Client: The target is a rhodanese-related sulfurtransferase from Clostridium: MLNIDILQDLYKKNKKCGLGTGIQIVTAEDGSWNVFIDLFNTDYEGKIFDPVDIHKSSNNWVRCFKENQIFKGFGGTENLEDILEIFNKWLNNREAQISKLAQQY

The starting binder is an antibody Fv: VH: QVQLVQSGAEVKKPGSSVKVSCKASGGTFSNVQIHWVRQAPGQGLEWIGRIFVSDGYTRYNQKFKGRATITADKSTSTAYMELSSLRSEDTAVYYCARVGRKRGKVSIYWGQGTLVTVSS VL: QIQLTQSPSSLSASVGDRVTITCSASSSVDSIYWYQQKPGKAPKAWIYYASKLQSGVPSRFSGSGSGTDYTLTISSLQPEDFATYYCQQVYGGKATFGGGTKVEIK

Computed backbone of the complex, before any changes:
Amino acid sequence: MLNIDILQDLYKKNKKCGLGTGIQIVTAEDGSWNVFIDLFNTDYEGKIFDPVDIHKSSNNWVRCFKENQIFKGFGGTENLEDILEIFNKWLNNREAQISKLAQQY
Amino acid sequence: QVQLVQSGAEVKKPGSSVKVSCKASGGTFSNVQIHWVRQAPGQGLEWIGRIFVSDGYTRYNQKFKGRATITADKSTSTAYMELSSLRSEDTAVYYCARVGRKRGKVSIYWGQGTLVTVSS
Amino acid sequence: QIQLTQSPSSLSASVGDRVTITCSASSSVDSIYWYQQKPGKAPKAWIYYASKLQSGVPSRFSGSGSGTDYTLTISSLQPEDFATYYCQQVYGGKATFGGGTKVEIK
């Protein structure tokens, strides 16, 4: 119910019929996840995102940053939910909980 | 190539309203932001507000909340800014600016400005 | 809400001089935009994302900075650079401008 619902709400609230790229979730050939969330025409385009870079193993890692008004999340095969969680905590001003995720394992 | 043409200068009495238009040509109008900025004689730039053309979502400088109304009409590629309860300190040149983005490049085009003079 | 303080408010320099203009934010911002305005004219977009030049802007212009402190630099001032320069930021969907820096050519 959780991270997907938040993404749907973002899209409906801020870019229902806009021509931005919206939300892209794709797999790379090596099985990694690429998540791109366009923040142009939202209240978040100027909000600072502190980069996240956590590497635990070849299949368990995340790298998230914001560039040119686009949130960019990358992760290992097991990490799509982690990328979305990082984004949603940032969106909801819960950055302290992102730091707690990074301390796990 | 992108041009913004604003309506002509206006002279207004205190207490009245003004509605300035900003017509865009030479580019898309649907996925851009229109900002309104004013400049009093000899002064700096003051942001009034902006609208996302795609869905009509507005944000205003708190100073103008309740007096400024920004709208956009996609069918005519025209944005409007209405300022009510005019005072002499509202005398300024009013600019529209179009903010677009494509492939990470931000483009910003300004209209020529509209002088609004408020005098009794 | 976020205040931008530009310094200096005006300056006078000779052709060929290196000119530096600062823009300080009251709290951290994601980035800064710069505009050039000549007397009687609308502003022109000059620099976006703190350091990226708009099309047609001469390479003698550069922008840098992060967080609260940003600069615009003209490496070798030319007569056509006489103008007022404004910084701008966007936060929470709202924009603010700095007070401007007037550059005069001696």
């Amino acid at each position: 119910m959780l991270n997907i619902d938040i993404l749907q709400d973002l899209y409906k609230k801020n870019k229902k019929c806009g021509l931005g790229t919206g939300i892209q979730i794709v797999t790379a050939e090596d099985g990694s996840w690429n998540v791109f969330i366009d923040l142009f025409n939202t209240d978040y385009e100027g909000k600072i995102f502190d980069p996240v870079d956590i590497h635990k193993s070849s299949n368990n890692w995340v790298r998230c940053f914001k560039e040119n008004q686009i949130f960019k999340g990358f992760g290992g095969t097991e990490n799509l939910e982690d990328i979305l969680e990082i984004f949603n905590k940032w969106l909801n001003n819960r950055e302290a909980q992102i730091s707690k995720l990074a301390q796990q394992y | 190539q992108v041009q913004l043409v604003q309506s002509g200068a206006e002279v207004k009495k205190p207490g009245s309203s003004v509605k300035v238009s900003c017509k865009a040509s030479g580019g898309t109008f649907s996925n851009v932001q229109i900002h309104w900025v004013r400049q009093a004689p000899g002064q700096g730039l003051e942001w009034i507000g902006r609208i996302f053309v795609s869905d009509g979502y507005t944000r205003y400088n708190q100073k103008f909340k309740g007096r400024a109304t920004i709208t956009a009409d996609k069918s005519t590629s025209t944005a409007y800014m209405e300022l009510s309860s005019l005072r002499s300190e509202d005398t300024a040149v009013y600019y529209c600016a179009r903010v677009g983005r494509k492939r990470g490049k931000v483009s910003i085009y300004w209209g020529q400005g509209t002088l609004v003079t408020v005098s009794s | 809400q976020i205040q931008l303080t530009q310094s200096p408010s005006s300056l006078s320099a000779s052709v060929g001089d290196r000119v530096t203009i600062t823009c300080s934010a009251s709290s951290s911002v994601d980035s800064i935009y710069w505009y050039q305005q000549k007397p009687g004219k609308a502003p022109k977009a000059w620099i976006y994302y703190a350091s990226k030049l708009q099309s047609g802007v001469p390479s003698r212009f550069s922008g840098s900075g992060s967080g609260t402190d940003y600069t615009l630099t003209i490496s070798s001032l030319q007569p056509e650079d006489f103008a007022t320069y404004y910084c701008q930021q966007v936060y929470g969907g709202k924009a603010t401008f700095g007070g401007g820096t007037k550059v005069e050519i001696k």

Where do they meet?

Consultant: Mostly on the target's loops. Heavy Arg50 and Arg59 form salt bridges with target Asp43, while heavy Arg101 pairs with target Asp38 and rests against Phe40. Light Asp30 pairs with target Lys66, and light Tyr33 and Tyr49 hydrogen-bond to target Gln69. Numbering is sequential along each chain, not an antibody scheme. All structures and outcomes here come from computed predictions, not from measured binding.

Client: What does light Val29Ile do?

Consultant: It comes out ahead in the prediction and becomes the baseline. In CDR-L1, valine grazes target Ile48, and the longer isoleucine also brushes Gly46. The pose shifts: heavy Phe52 trades target Thr42 for Cys17, and heavy Gln33 bonds to the backbone of target Asn41 instead of the Asn41 and Glu45 side chains. The benefit may lie in that resettling.

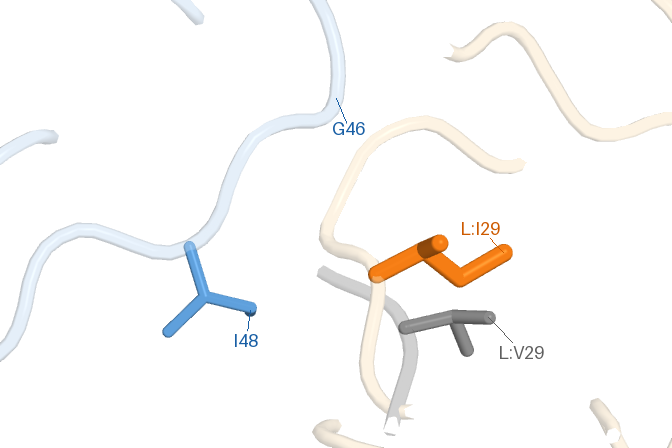
Light Val29Ile beside target Gly46 and Ile48, with the old side chain gray, the new one orange and target residues blue. Only one of the repeated predictions is pictured each time, with dashes for its possible hydrogen bonds; the text follows the consensus of the predictions, so the two can differ.

Client: And heavy Phe52Leu?

Consultant: This mutant is a poorer predicted binder. The CDR-H2 phenylalanine lies against target Cys17 and Asn41, whereas the smaller leucine keeps only Asn41. Heavy Arg50 also loses its salt bridge to target Asp43, which may add to the cost.

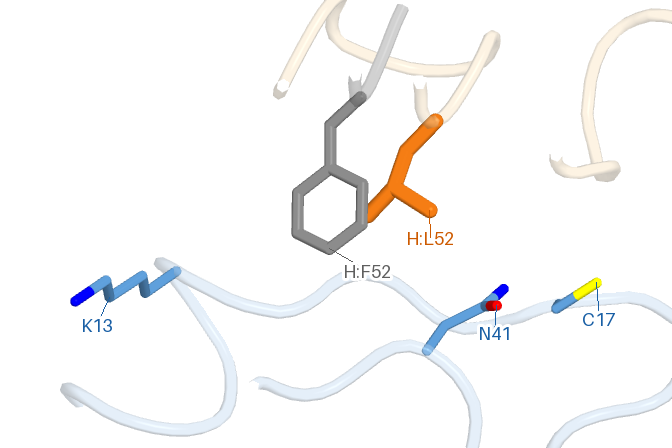
Heavy Phe52Leu with target Lys13, Cys17 and Asn41.

Client: How about heavy Ser54Tyr with light Asp30Ser and Gly92Ser?

Consultant: The mutant falls far behind, with no reliable predicted pose. In the baseline, heavy Ser54 bonds to the backbone of target Lys16, and light Gly92 to that of target Asp43. Light Asp30 pairs with target Lys66 and hydrogen-bonds to Gly46 and Gln69. Serine lacks the charge for that pairing, but the blame could lie with any of the substitutions.

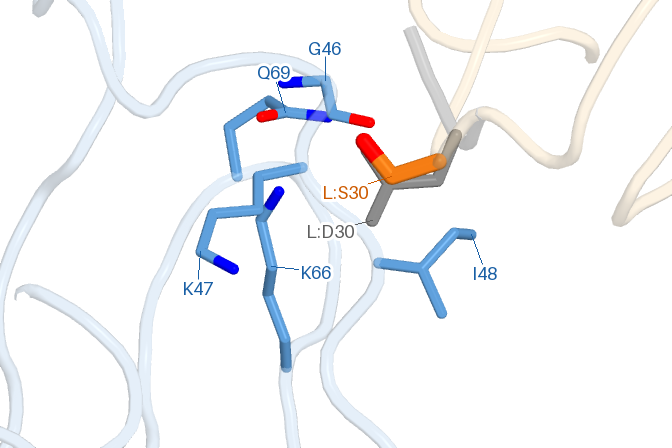
Light Asp30Ser laid onto the baseline pose, with target Gly46, Ile48, Lys66 and Gln69.

Client: What of heavy Asn31Val with light Ile29Leu and Gly92Tyr?

Consultant: Together they are expected to hurt. Light Tyr92 leans on target Lys47 but lacks glycine's backbone hydrogen bond to target Asp43, and light Asp30 loses its backbone bond to target Gly46. Heavy 31 and light 29 make only glancing contacts before and after. The lost bonds are plausible causes, though the substitutions cannot be separated.

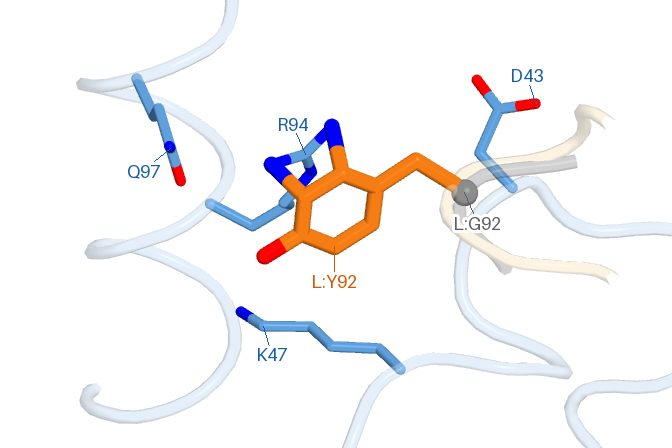
Light Gly92Tyr near target Asp43 and Lys47, with the old binder laid onto the new pose.

Client: And heavy Gly100Ser and Arg101Ile with light Tyr49Leu?

Consultant: That is a much poorer predicted binder, with no dependable placement on the target. In the baseline all three positions meet target Phe40, heavy Gly100 only faintly, and light Tyr49 also covers target Asn68 and Gln69. Isoleucine cannot replace heavy Arg101's salt bridge to target Asp38, so lost charge and disturbed packing may both contribute.

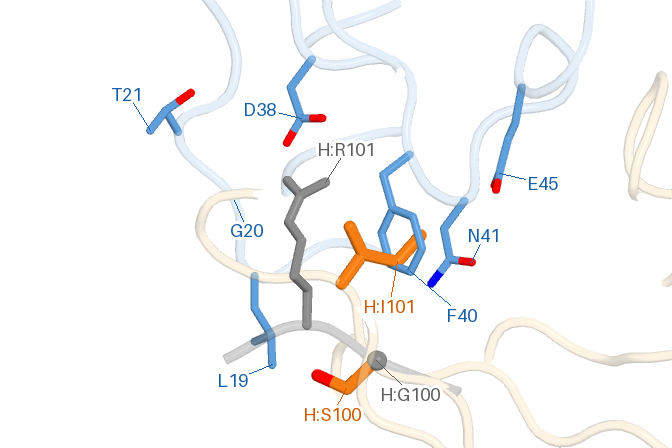
Heavy Arg101Ile and Gly100Ser laid onto the baseline pose, with target Asp38, Phe40 and Asn41.

Client: How does heavy Phe52Trp fare?

Consultant: It comes out behind in the prediction. Tryptophan meets target Cys17 and Asn41 just as phenylalanine does, but light Ser31 loses its hydrogen bond to target Glu45, and light Tyr49 leaves target Phe40. The larger ring may be accommodated at the light chain's expense.

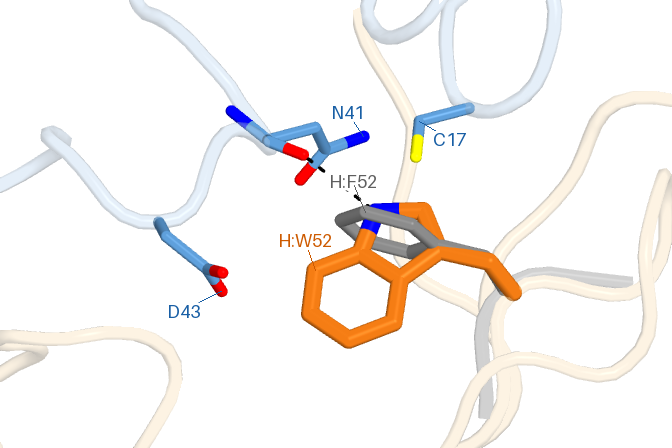
Heavy Phe52Trp near target Cys17, Asn41 and Asp43, with the old binder laid onto the new pose.

Client: What about light Ser28Arg?

Consultant: The prediction is about level, so the baseline stays. Arginine keeps serine's contact with target Ile48 and adds a salt bridge to Asp50. Nearby in CDR-L1, however, light Asp30's backbone bond to target Gln69 and light Ser31's bond to target Glu45 disappear, perhaps cancelling the gain.

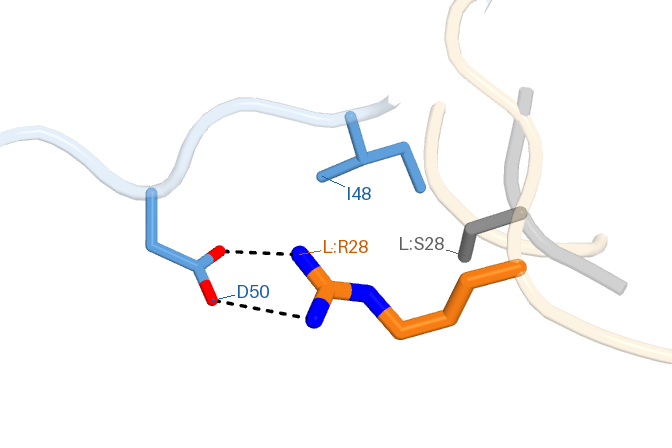
Light Ser28Arg with target Ile48 and Asp50.

Client: And light Tyr33Ala?

Consultant: It is expected to hurt badly. The tyrosine hydrogen-bonds to target Glu45, while alanine makes no lasting contact. The pose shifts too, taking heavy Phe52 off target Cys17. That suggests the long, polar aromatic side chain helps position the whole Fv.

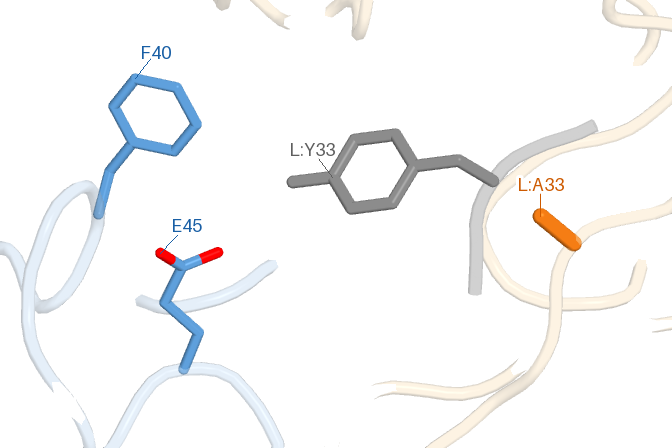
Light Tyr33Ala with target Phe40 and Glu45.

Client: What happens with heavy Tyr57Lys plus light Asp30Asn and Tyr33Ile?

Consultant: The prediction puts it far behind and yields no trustworthy pose. The baseline tyrosines hydrogen-bond to the target, heavy 57 to Asp43 and light 33 to Glu45. Isoleucine's side chain cannot do that, and asparagine at light 30 removes the charge facing target Lys66. Given the alanine mutant, losing light Tyr33 might be enough.

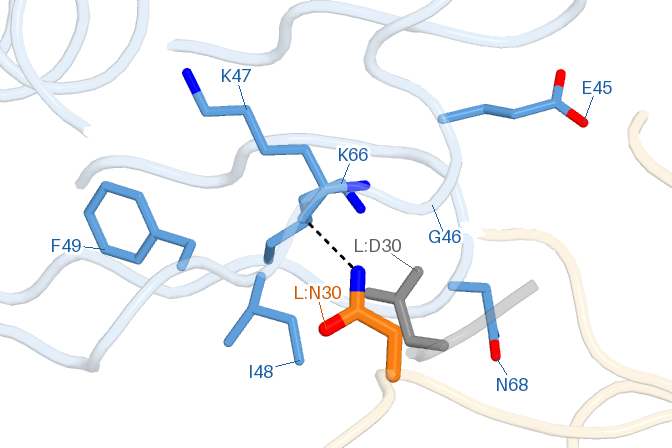
Light Asp30Asn with target Glu45, Gly46, Ile48 and Lys66.

Client: And light Gly92Ser alone?

Consultant: It is a poorer predicted binder. This CDR-L3 position keeps its backbone hydrogen bond to target Asp43, so the contacts do not explain the drop. Glycine may allow a loop shape that other residues adopt less easily.

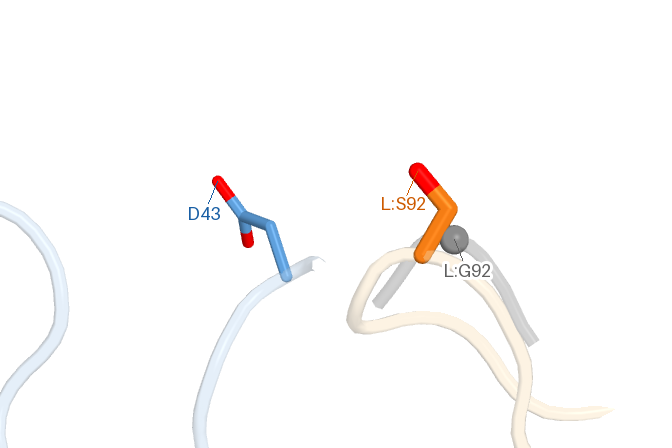
Light Gly92Ser with target Asp43.

Client: What does light Ser28Leu do?

Consultant: It lands far behind in the prediction, without a credible pose. Serine sits against target Ile48, seemingly a good neighbor for leucine. Arginine is tolerated here, so size alone is not the answer, and the cause remains unclear.

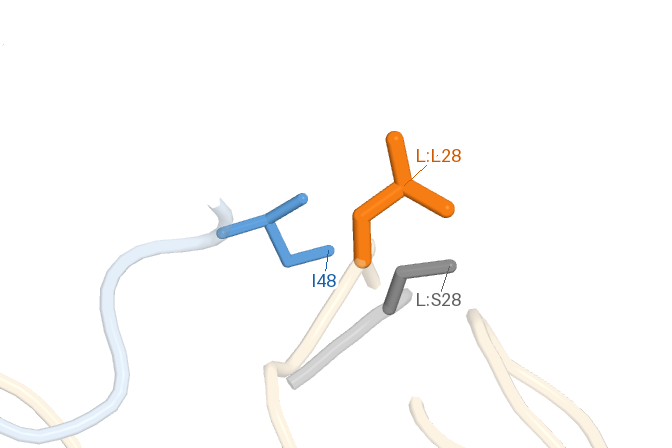
Light Ser28Leu with target Ile48.

Client: How about heavy Arg101Lys?

Consultant: This substitution is expected to help, and it joins light Ile29 in the baseline. Like arginine, lysine reaches from CDR-H3 to pair with target Asp38 and lie against Phe40. Those contacts are unchanged, so a better fit for the slimmer side chain is only an inference.

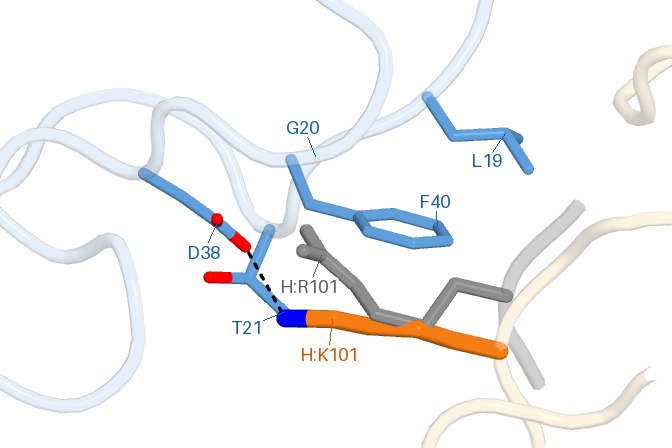
Heavy Arg101Lys with target Gly20, Asp38 and Phe40.

Client: And light Gly92Ile?

Consultant: It is a far poorer predicted binder than the new baseline. The backbone bond to target Asp43 gives way to a faint touch, the pose moves, and heavy Val99 and Val106 lose contacts with target Asn41 and Phe40, respectively. Branching close to the backbone may be especially awkward here, since the mutant carrying the larger tyrosine suffers less.

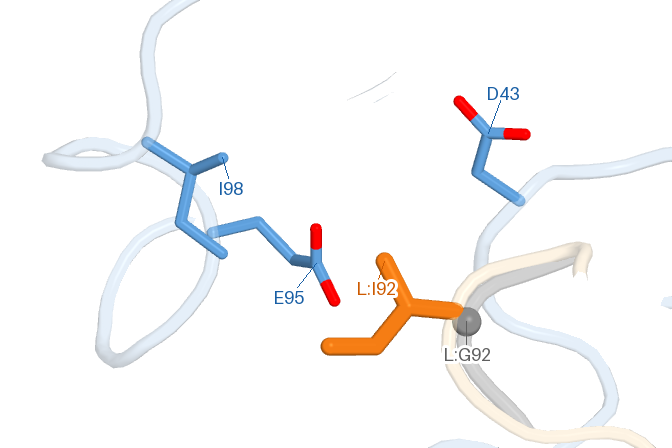
Light Gly92Ile near target Asp43, Glu95 and Ile98, with the old binder laid onto the new pose.

Client: What of heavy Phe52Gln and Tyr57Met with light Ile29Val?

Consultant: The mutant comes out ahead in the prediction, and all three carry forward. In the outgoing baseline, heavy Phe52 only skims target Asn14, Lys15 and Cys17, whereas glutamine settles against Cys17, and heavy Ser54 gains contact with target Lys16. The restored light Val29 rests on target Gly46. Heavy Met57 gives up tyrosine's hydrogen bond to target Asp43 and finds no stable partner. A flexible polar residue may suit the loop around target Cys17, but no single substitution can take the credit.

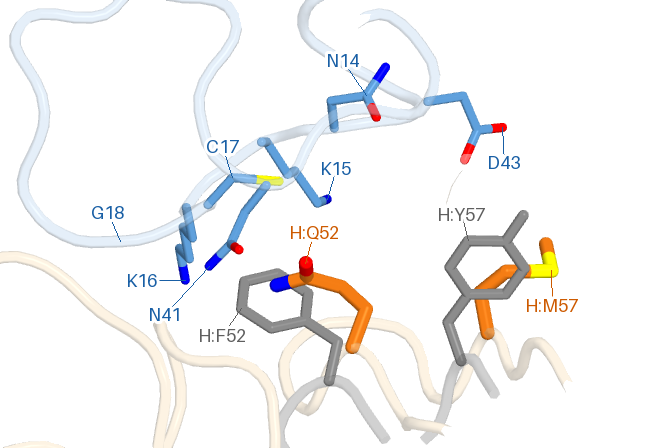
Heavy Phe52Gln and Tyr57Met with target Asn14, Lys15, Lys16, Cys17 and Asp43.

Client: And light Lys52Ile?

Consultant: Predicted binding is essentially unchanged, so lysine stays. Either side chain in this CDR-L2 position merely brushes target Asn68, suggesting a peripheral role. Heavy Asn31 loses contact with target Leu19 at no evident cost.

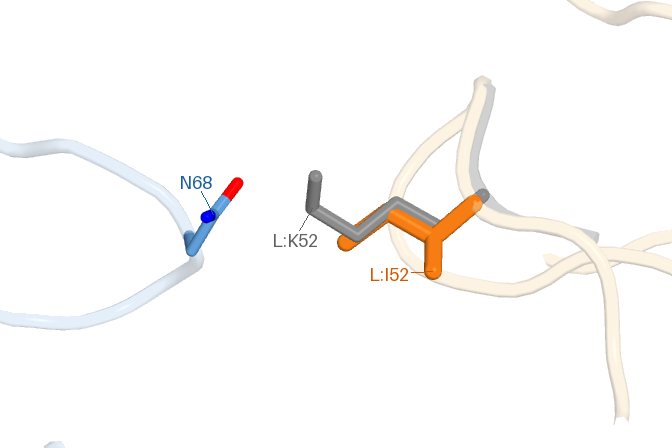
Light Lys52Ile with target Asn68.

Client: Which design ranks highest overall?

Consultant: The one with heavy Phe52Gln, Tyr57Met and Arg101Lys and the starting light chain. It is a far better predicted binder than the start, with a confidently modelled interface: VH: QVQLVQSGAEVKKPGSSVKVSCKASGGTFSNVQIHWVRQAPGQGLEWIGRIQVSDGMTRYNQKFKGRATITADKSTSTAYMELSSLRSEDTAVYYCARVGKKRGKVSIYWGQGTLVTVSS VL: QIQLTQSPSSLSASVGDRVTITCSASSSVDSIYWYQQKPGKAPKAWIYYASKLQSGVPSRFSGSGSGTDYTLTISSLQPEDFATYYCQQVYGGKATFGGGTKVEIK

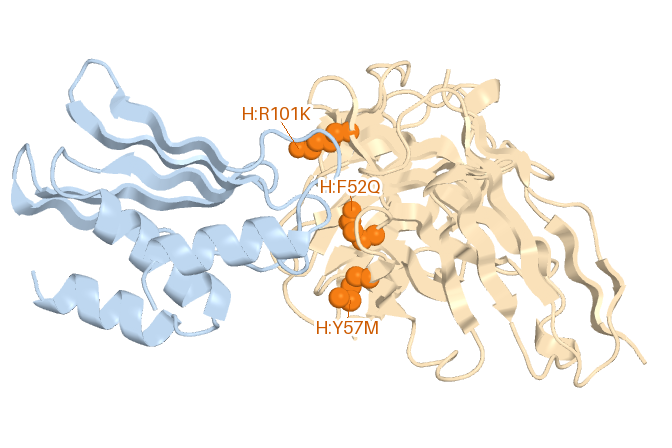
The whole final complex, with the target pale blue, the binder pale orange and side chains that differ from the start as orange spheres.

Client: So what does this target want from a binder?

Consultant: The predictions favor complementary charges around a hydrophobic contact. Heavy Arg50 and Arg59 meet target Asp43, and lysine is preferred to arginine at heavy 101, opposite target Asp38. That lysine joins heavy Val99 and Val106 against target Phe40.

On the light chain, they favor Tyr33 bonding to target Glu45, and glycine at 92 against the backbone of target Asp43. Single substitutions support both. Light Asp30 supplies an acid for target Lys66, and light Tyr49 a ring for target Asn68 and Gln69, though these are changed only in combinations. Heavy Gln52 is likewise favored only in company with heavy Met57 and light Val29.

The predictions argue against leucine or tryptophan at heavy 52, leucine at light 28, trimming light Tyr33, and every side chain tried at light 92.